User: The target is a bacterial anti-anti-sigma factor: MSVVTELTPDGQKLTIVISGRFDFAKHQEFRESYENLQPKPESFEVNLKDATYLDSSALGMLLLLRDHAGGEDANIKLSYANADVRKILAISNFEQIFDVA

The starting binder is a nanobody: EVQLVESGGGLVQPGRSLTLSCAASGFLSDPILEGWYRQAPGKQRELVALISVLGPNYADSVKGRFTISRDNAKNSIYLQMNSLRPEDTALYYCAKWALVRRGGRRVLQSYWGQGTQVTVSS

The predicted pose of the binder on its target:
Amino acid sequence: MSVVTELTPDGQKLTIVISGRFDFAKHQEFRESYENLQPKPESFEVNLKDATYLDSSALGMLLLLRDHAGGEDANIKLSYANADVRKILAISNFEQIFDVA
Amino acid sequence: EVQLVESGGGLVQPGRSLTLSCAASGFLSDPILEGWYRQAPGKQRELVALISVLGPNYADSVKGRFTISRDNAKNSIYLQMNSLRPEDTALYYCAKWALVRRGGRRVLQSYWGQGTQVTVSS
């Protein structure tokens, strides 16, 4: 269960990689992955390839990232989600507010 | 303009219970996520409990003592706080995220209340 980050050399894109359950236990690591970056990245990707589950707290963490990244103007992609995670995102209406790839 | 109004805070002794409630002042349809955050003096705002179509989730520090619930008919959420401890002392905020119509589009809007104080001390 981990949160790992990759920042492009020019600092413009941050990728946050989630492995295992995306739940409250990850909240501090997730917040710390983006909160203090200066300058703020222009785009964000949350890589869910190895994420096995999301709960309401994970949804909350994604919404806080969106507020950080500019709200309606935020450029955030949720990538590589498996079928179960994609169902969660769909029933939560997150496909209407995030770019789900 | 929709505003969230919290109530139910107060001063109580350790071990006692309180119920917080949060109502919208106007029409607010189909929130996708709702919940409670708290902030003690000099500290960052922290998550207490959230509820969505996926069910309720809690911070570890309150799990088993606090219960979040929703009354869809009243468009309200509640936080039942049992076995209160001094470290639960904080200003408690409710929050809701809902898709609202703006012109011909649906956009995500966040709503926060002004908070209700809970103080647990002997």

How does it sit on the target?

Expert: The structures and outcomes here are computed, not measured, and may be mistaken. Numbering is sequential along each chain, not an antibody scheme.

The binder's CDR1 rests against target Leu59, Leu63 and Phe94. CDR2 covers target Asp55, Ser56, Ile88 and Ile91, and joins the framework around target Phe24. CDR3 reaches target Leu63, Arg66, Glu72 and Ile97.

User: Each round edits the best binder so far, the parent sequence. Should Asn57 to Glu be considered a gain-of-binding edit?

Expert: Asn57, in CDR2, hydrogen-bonds to target Asp55 and the Ser56 backbone. Yes, the predicted gain is large, and this becomes the parent sequence. Glu57 touches both without those bonds, placing like charges together, and binder Ser52 loses a backbone bond. However, binder Trp97 and Trp112 now meet target Leu64, and Trp97 bonds to target Asp67, so the benefit may be indirect.

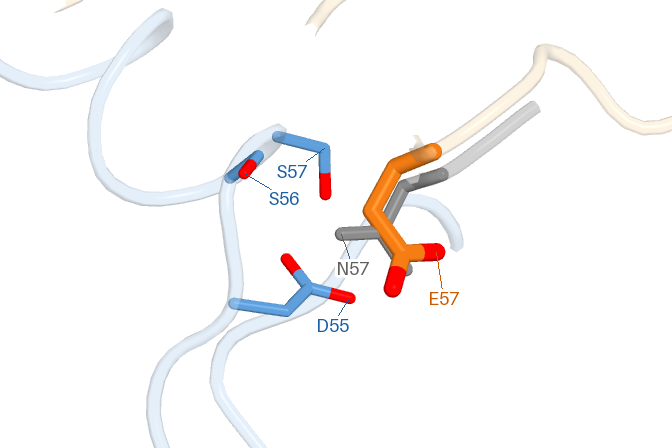
Asn57 to Glu, with the old side chain gray, the new one orange, and target Asp55, Ser56 and Ser57 blue. Dashes in these pictures mark polar contacts in a single prediction; the text goes by what most predictions agree on, which may be fewer bonds.

User: How would Arg101 to Pro change engagement?

Expert: Arg101, in CDR3, has no lasting target contact. Predicted engagement is about unchanged, so the parent sequence stays. Proline makes no steady contact either, which may explain the tolerance, although binder Trp97 loses its new contacts.

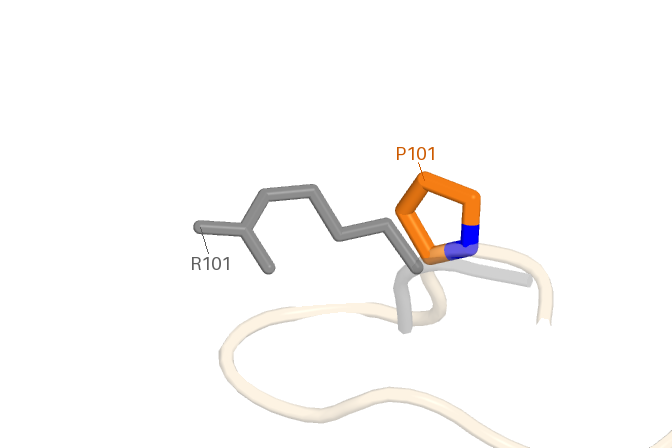
Arg101 to Pro, with no target residue near enough to draw.

User: Does Ala59 to Ile gain or lose affinity?

Expert: Ala59, in CDR2, lies against target Phe24. Predicted affinity falls sharply. Isoleucine adds target His27, but contacts shift elsewhere, with binder Asp60 leaving Phe24. The extra bulk probably disturbs the seating.

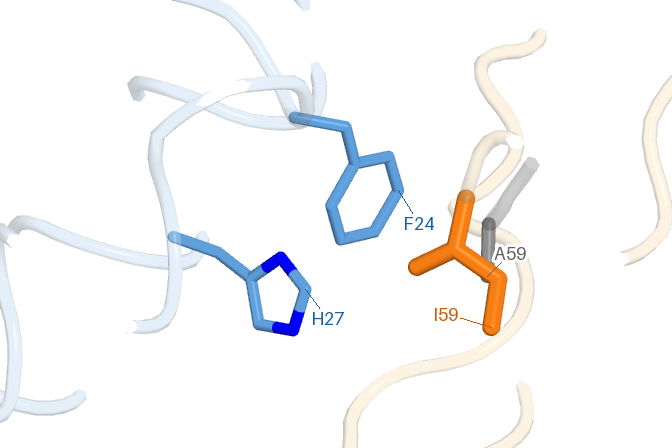
Ala59 to Ile beside target Phe24 and His27.

User: True or false: Leu33 to Ile binds less tightly.

Expert: Leu33, in CDR1, contacts target Leu59 and Leu63. True, by a wide predicted margin. Isoleucine keeps both partners, but binder Leu54 loses target Ile91 and binder Asp60 loses target Phe24. Branching near the backbone may shift the fit.

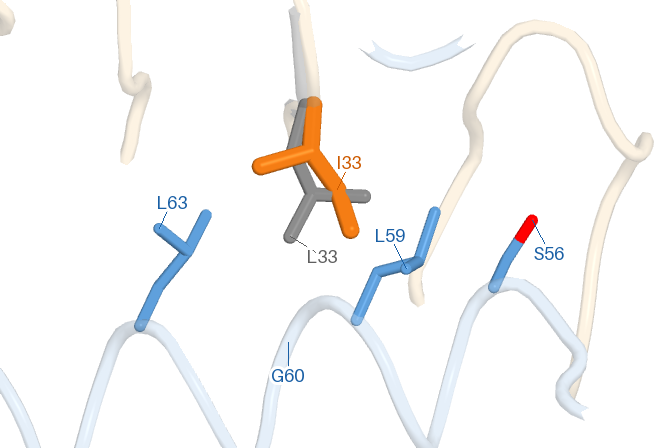
Leu33 to Ile beside target Ser56, Leu59, Gly60 and Leu63.

User: Is Ser52 to Lys a gain-of-binding edit?

Expert: Ser52, in CDR2, hydrogen-bonds to target Ser56. No, predicted binding drops steeply. The binder cannot be placed reliably, so new contacts are unknown; lysine may be too long.

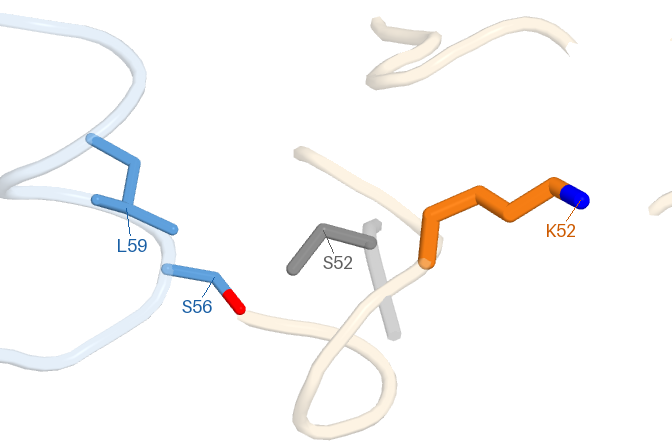
Ser52 to Lys beside target Ser56 and Leu59.

User: How would Ser52 to Gln change engagement?

Expert: It replaces the same partner of target Ser56. Modelled engagement is far weaker, with no dependable bound arrangement. Being neutral and able to hydrogen-bond is apparently not enough.

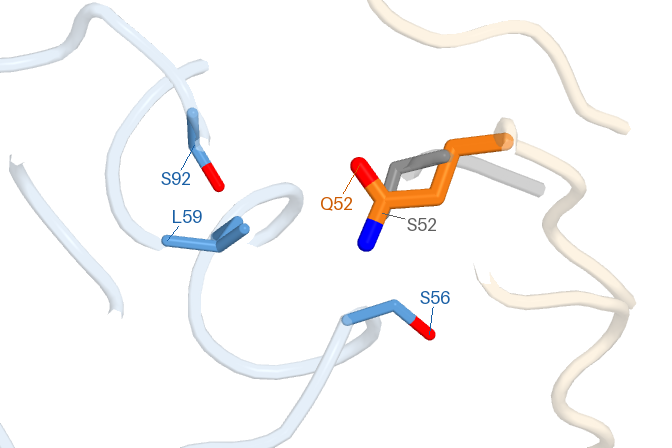
Ser52 to Gln beside target Ser56, Leu59 and Ser92.

User: Does Ser52 to Met gain or lose affinity?

Expert: This removes the hydroxyl bonded to target Ser56. The predicted loss is large and the placement uncertain. As with lysine and glutamine, size is a plausible cause.

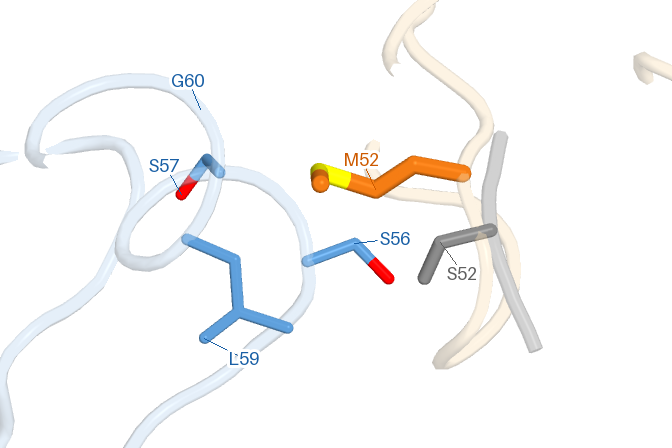
Ser52 to Met beside target Ser56, Ser57, Leu59 and Gly60.

User: True or false: Arg106 to Asn binds less tightly.

Expert: Arg106, in CDR3, hydrogen-bonds to target Gln96. False; predicted binding is roughly equal, and the parent sequence stays. Asparagine keeps that bond, perhaps all this position needs, though binder Trp97 loses target Leu64 and Asp67.

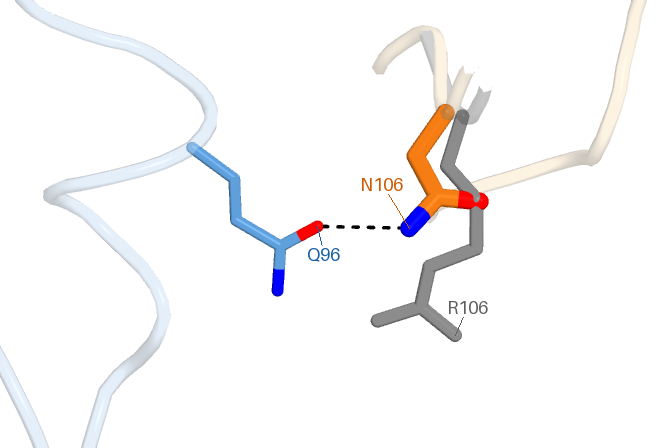
Arg106 to Asn beside target Gln96.

User: Should Leu54 to Glu count as a gain?

Expert: Binder Leu54, in CDR2, nestles among target Asp55, Leu59, Ile88 and Ile91. No, it is predicted to bind far worse, and no trustworthy complex emerges. A carboxylate probably suits neither the greasy patch nor the neighboring aspartate.

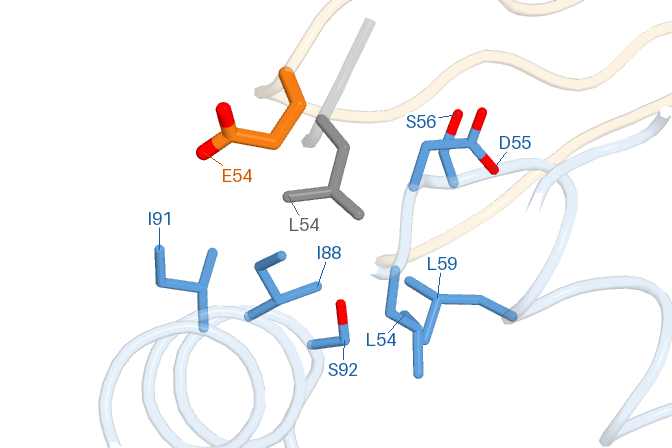
Binder Leu54 to Glu among target Asp55, Leu59, Ile88 and Ile91.

User: How would Arg106 to Thr change engagement?

Expert: The parent's arginine bonds to target Gln96. Predicted engagement weakens. Threonine only grazes Gln96, perhaps lacking asparagine's reach. Binder Trp97 also loses contacts, and binder Arg102 loses its salt bridge to target Glu72.

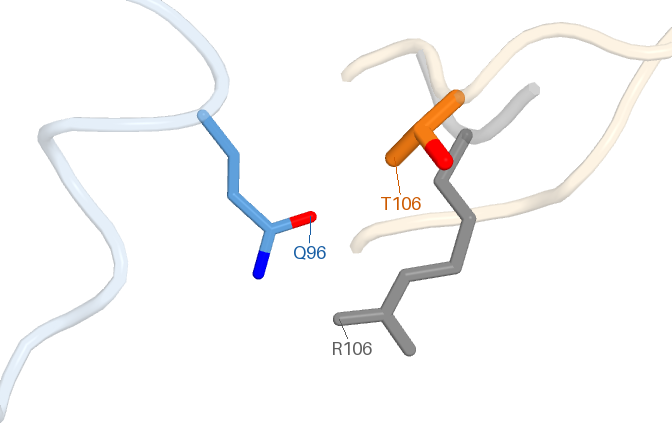
Arg106 to Thr beside target Gln96.

User: Does Ser110 to Lys gain or lose affinity?

Expert: Ser110, in CDR3, just brushes target Asp67. Computed affinity falls. Lysine forms a salt bridge with Asp67, and other contacts appear, but binder Leu33, Tyr37 and Gln44 lose target Leu59, Leu64 and Glu35, respectively. The rearrangement seems to cost more than it brings.

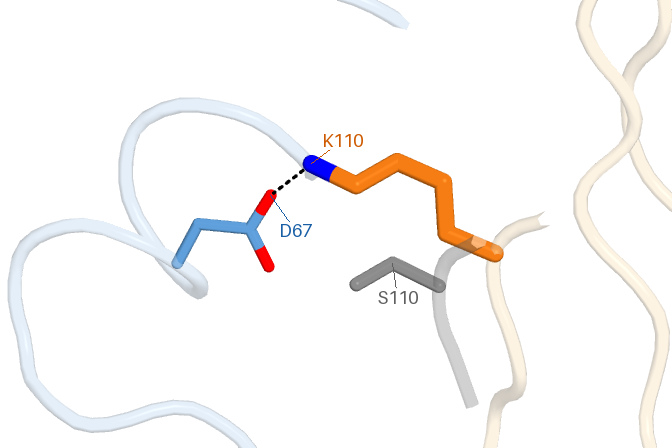
Ser110 to Lys beside target Asp67.

User: True or false: Glu57 to Asp binds less tightly.

Expert: Glu57 lies against target Asp55 and Ser56. False; modelled binding is similar, so glutamate stays. Aspartate restores the bond to the Ser56 backbone while keeping the like-charge pairing, suggesting that bond matters little.

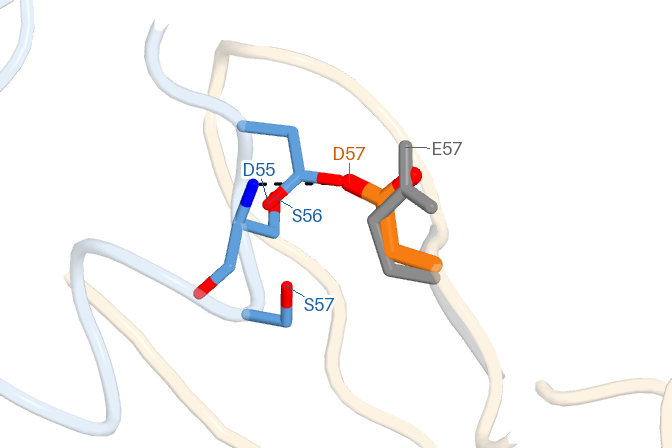
Glu57 to Asp beside target Asp55, Ser56 and Ser57.

User: Is Gly55 to Thr a gain-of-binding edit?

Expert: Gly55, in CDR2, bonds through its backbone to target Ser56. No, the predicted loss is large, with no reliable placement. The loop may need a backbone shape that glycine adopts easily.

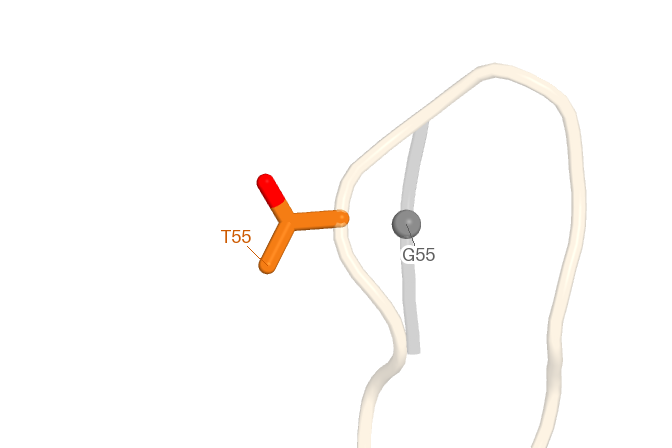
Gly55 to Thr, with no target residue near enough to draw.

User: How would Ile32 to Gln change engagement?

Expert: Ile32, in CDR1, leans on target Phe94. Predicted engagement weakens greatly, leaving the bound geometry uncertain. A polar amide is probably a poor substitute against that ring.

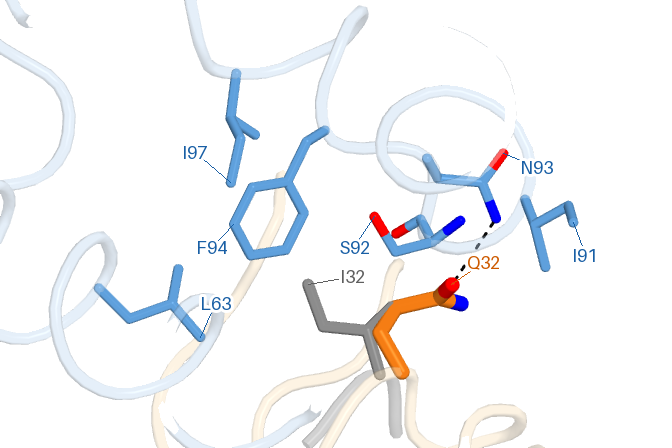
Ile32 to Gln near target Leu63, Ile91, Phe94 and Ile97.

User: Does Leu108 to Ile gain or lose affinity?

Expert: Leu108, in CDR3, presses against target Arg66 and Ile97. It loses predicted affinity. Isoleucine keeps Ile97 but trades packing against Arg66 for a backbone hydrogen bond, so leucine's shape likely fills the space better.

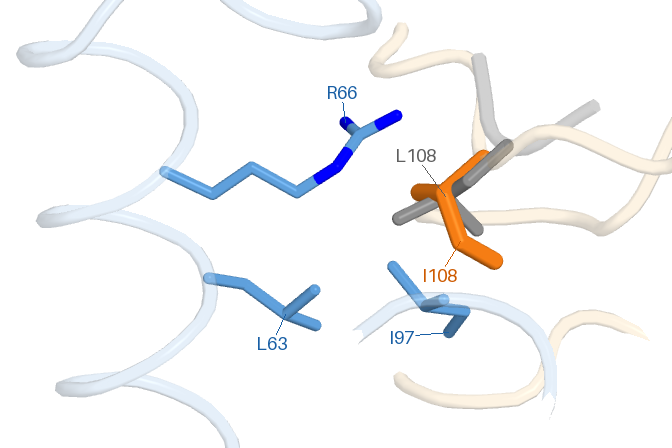
Leu108 to Ile beside target Leu63, Arg66 and Ile97.

User: True or false: Arg102 to Leu binds less tightly.

Expert: Arg102, in CDR3, forms a salt bridge with target Glu72. False; predicted binding is about equal, and the parent sequence stays. Leucine has no lasting contact, so the bridge seems dispensable.

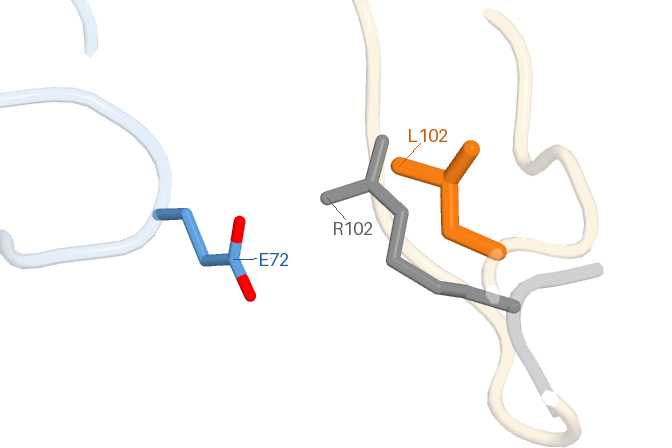
Arg102 to Leu beside target Glu72.

User: Should Leu99 to Phe count as a gain?

Expert: Leu99, in CDR3, only skims target Asn93, Gln96 and Ile97. Yes, predicted binding improves, and this becomes the parent sequence. Phenylalanine settles against all three, its ring probably filling space that leucine leaves open.

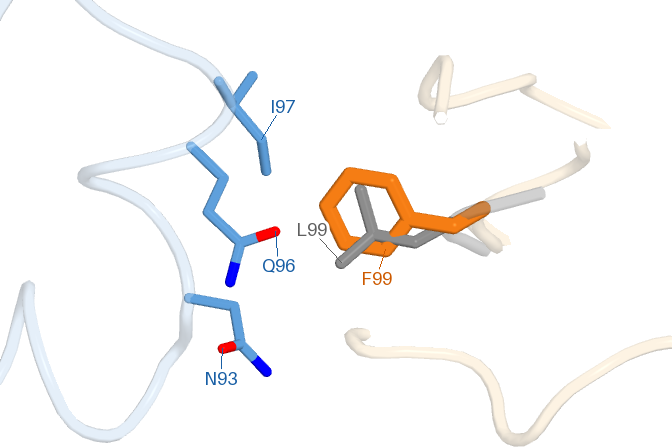
Leu99 to Phe beside target Asn93, Gln96 and Ile97.

User: How would Tyr58 to Leu change engagement?

Expert: Tyr58, in CDR2, hardly reaches target Phe24. Predicted engagement is about unchanged, so tyrosine stays. Leucine's contact is equally faint, suggesting a peripheral position.

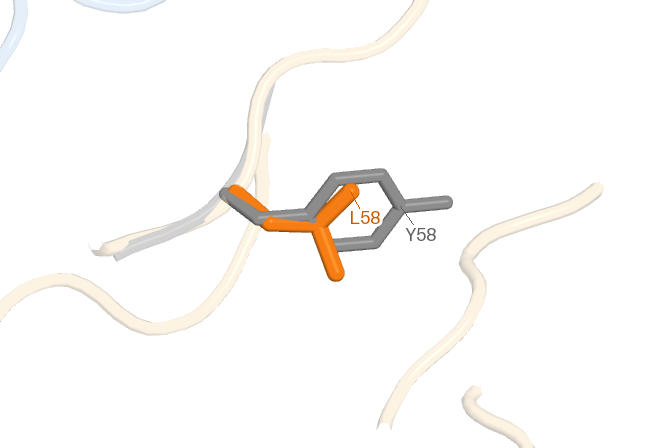
Tyr58 to Leu, with no target residue near enough to draw.

User: Does Ser52 to Arg gain or lose affinity?

Expert: Ser52 still bonds to target Ser56. Predicted affinity drops heavily, with no convincing docking. Like the other long replacements, arginine probably lacks room.

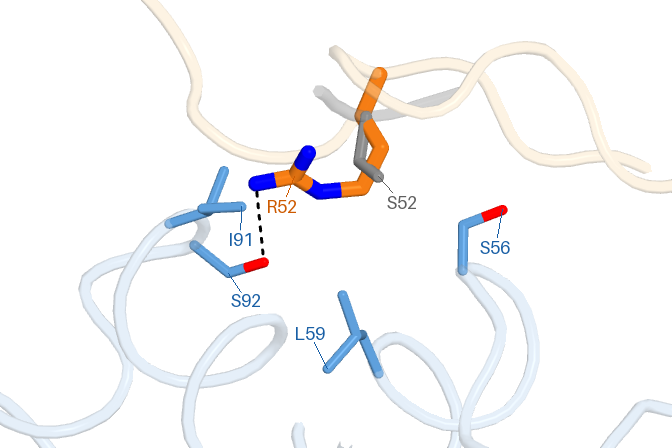
Ser52 to Arg beside target Ser56, Leu59, Ile91 and Ser92.

User: Which design comes out best?

Expert: The one carrying Asn57 to Glu and Leu99 to Phe, with a confidently modelled interface and far better predicted binding than the start: EVQLVESGGGLVQPGRSLTLSCAASGFLSDPILEGWYRQAPGKQRELVALISVLGPEYADSVKGRFTISRDNAKNSIYLQMNSLRPEDTALYYCAKWAFVRRGGRRVLQSYWGQGTQVTVSS

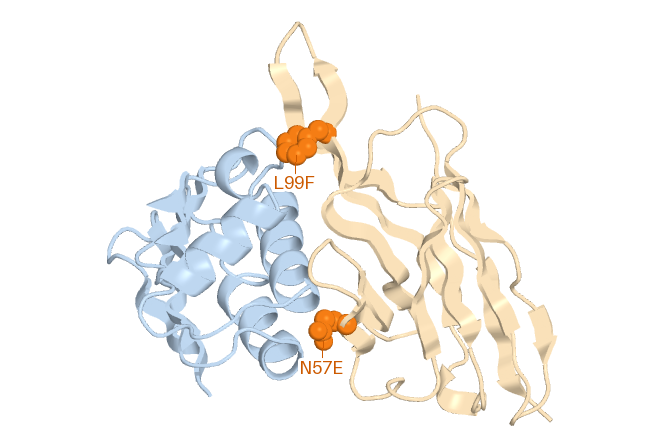
The final complex, with the target pale blue, the binder pale orange and the changed side chains as orange spheres.

User: What does this target want from a binder?

Expert: Near target Ser56, the predictions favor small residues, binder Ser52 and Gly55, and either acid at binder position 57, a preference the local contacts do not explain. Beside target Phe24, they favor compact Ala59.

They also favor well-fitted hydrophobic side chains on the binder: Ile32 against target Phe94, Leu33 against Leu59 and Leu63, Leu54 against Ile88 and Ile91, and Phe99 and Leu108 around Ile97. Binder position 106 does best with a side chain that can hydrogen-bond to target Gln96, while positions 58, 101 and 102 tolerate the edits tried.

The predictions argue against enlarging binder positions 52, 55 or 59, putting polar groups at 32 or 54, swapping leucine for isoleucine at 33 or 108, and placing lysine at 110, despite the salt bridge it makes.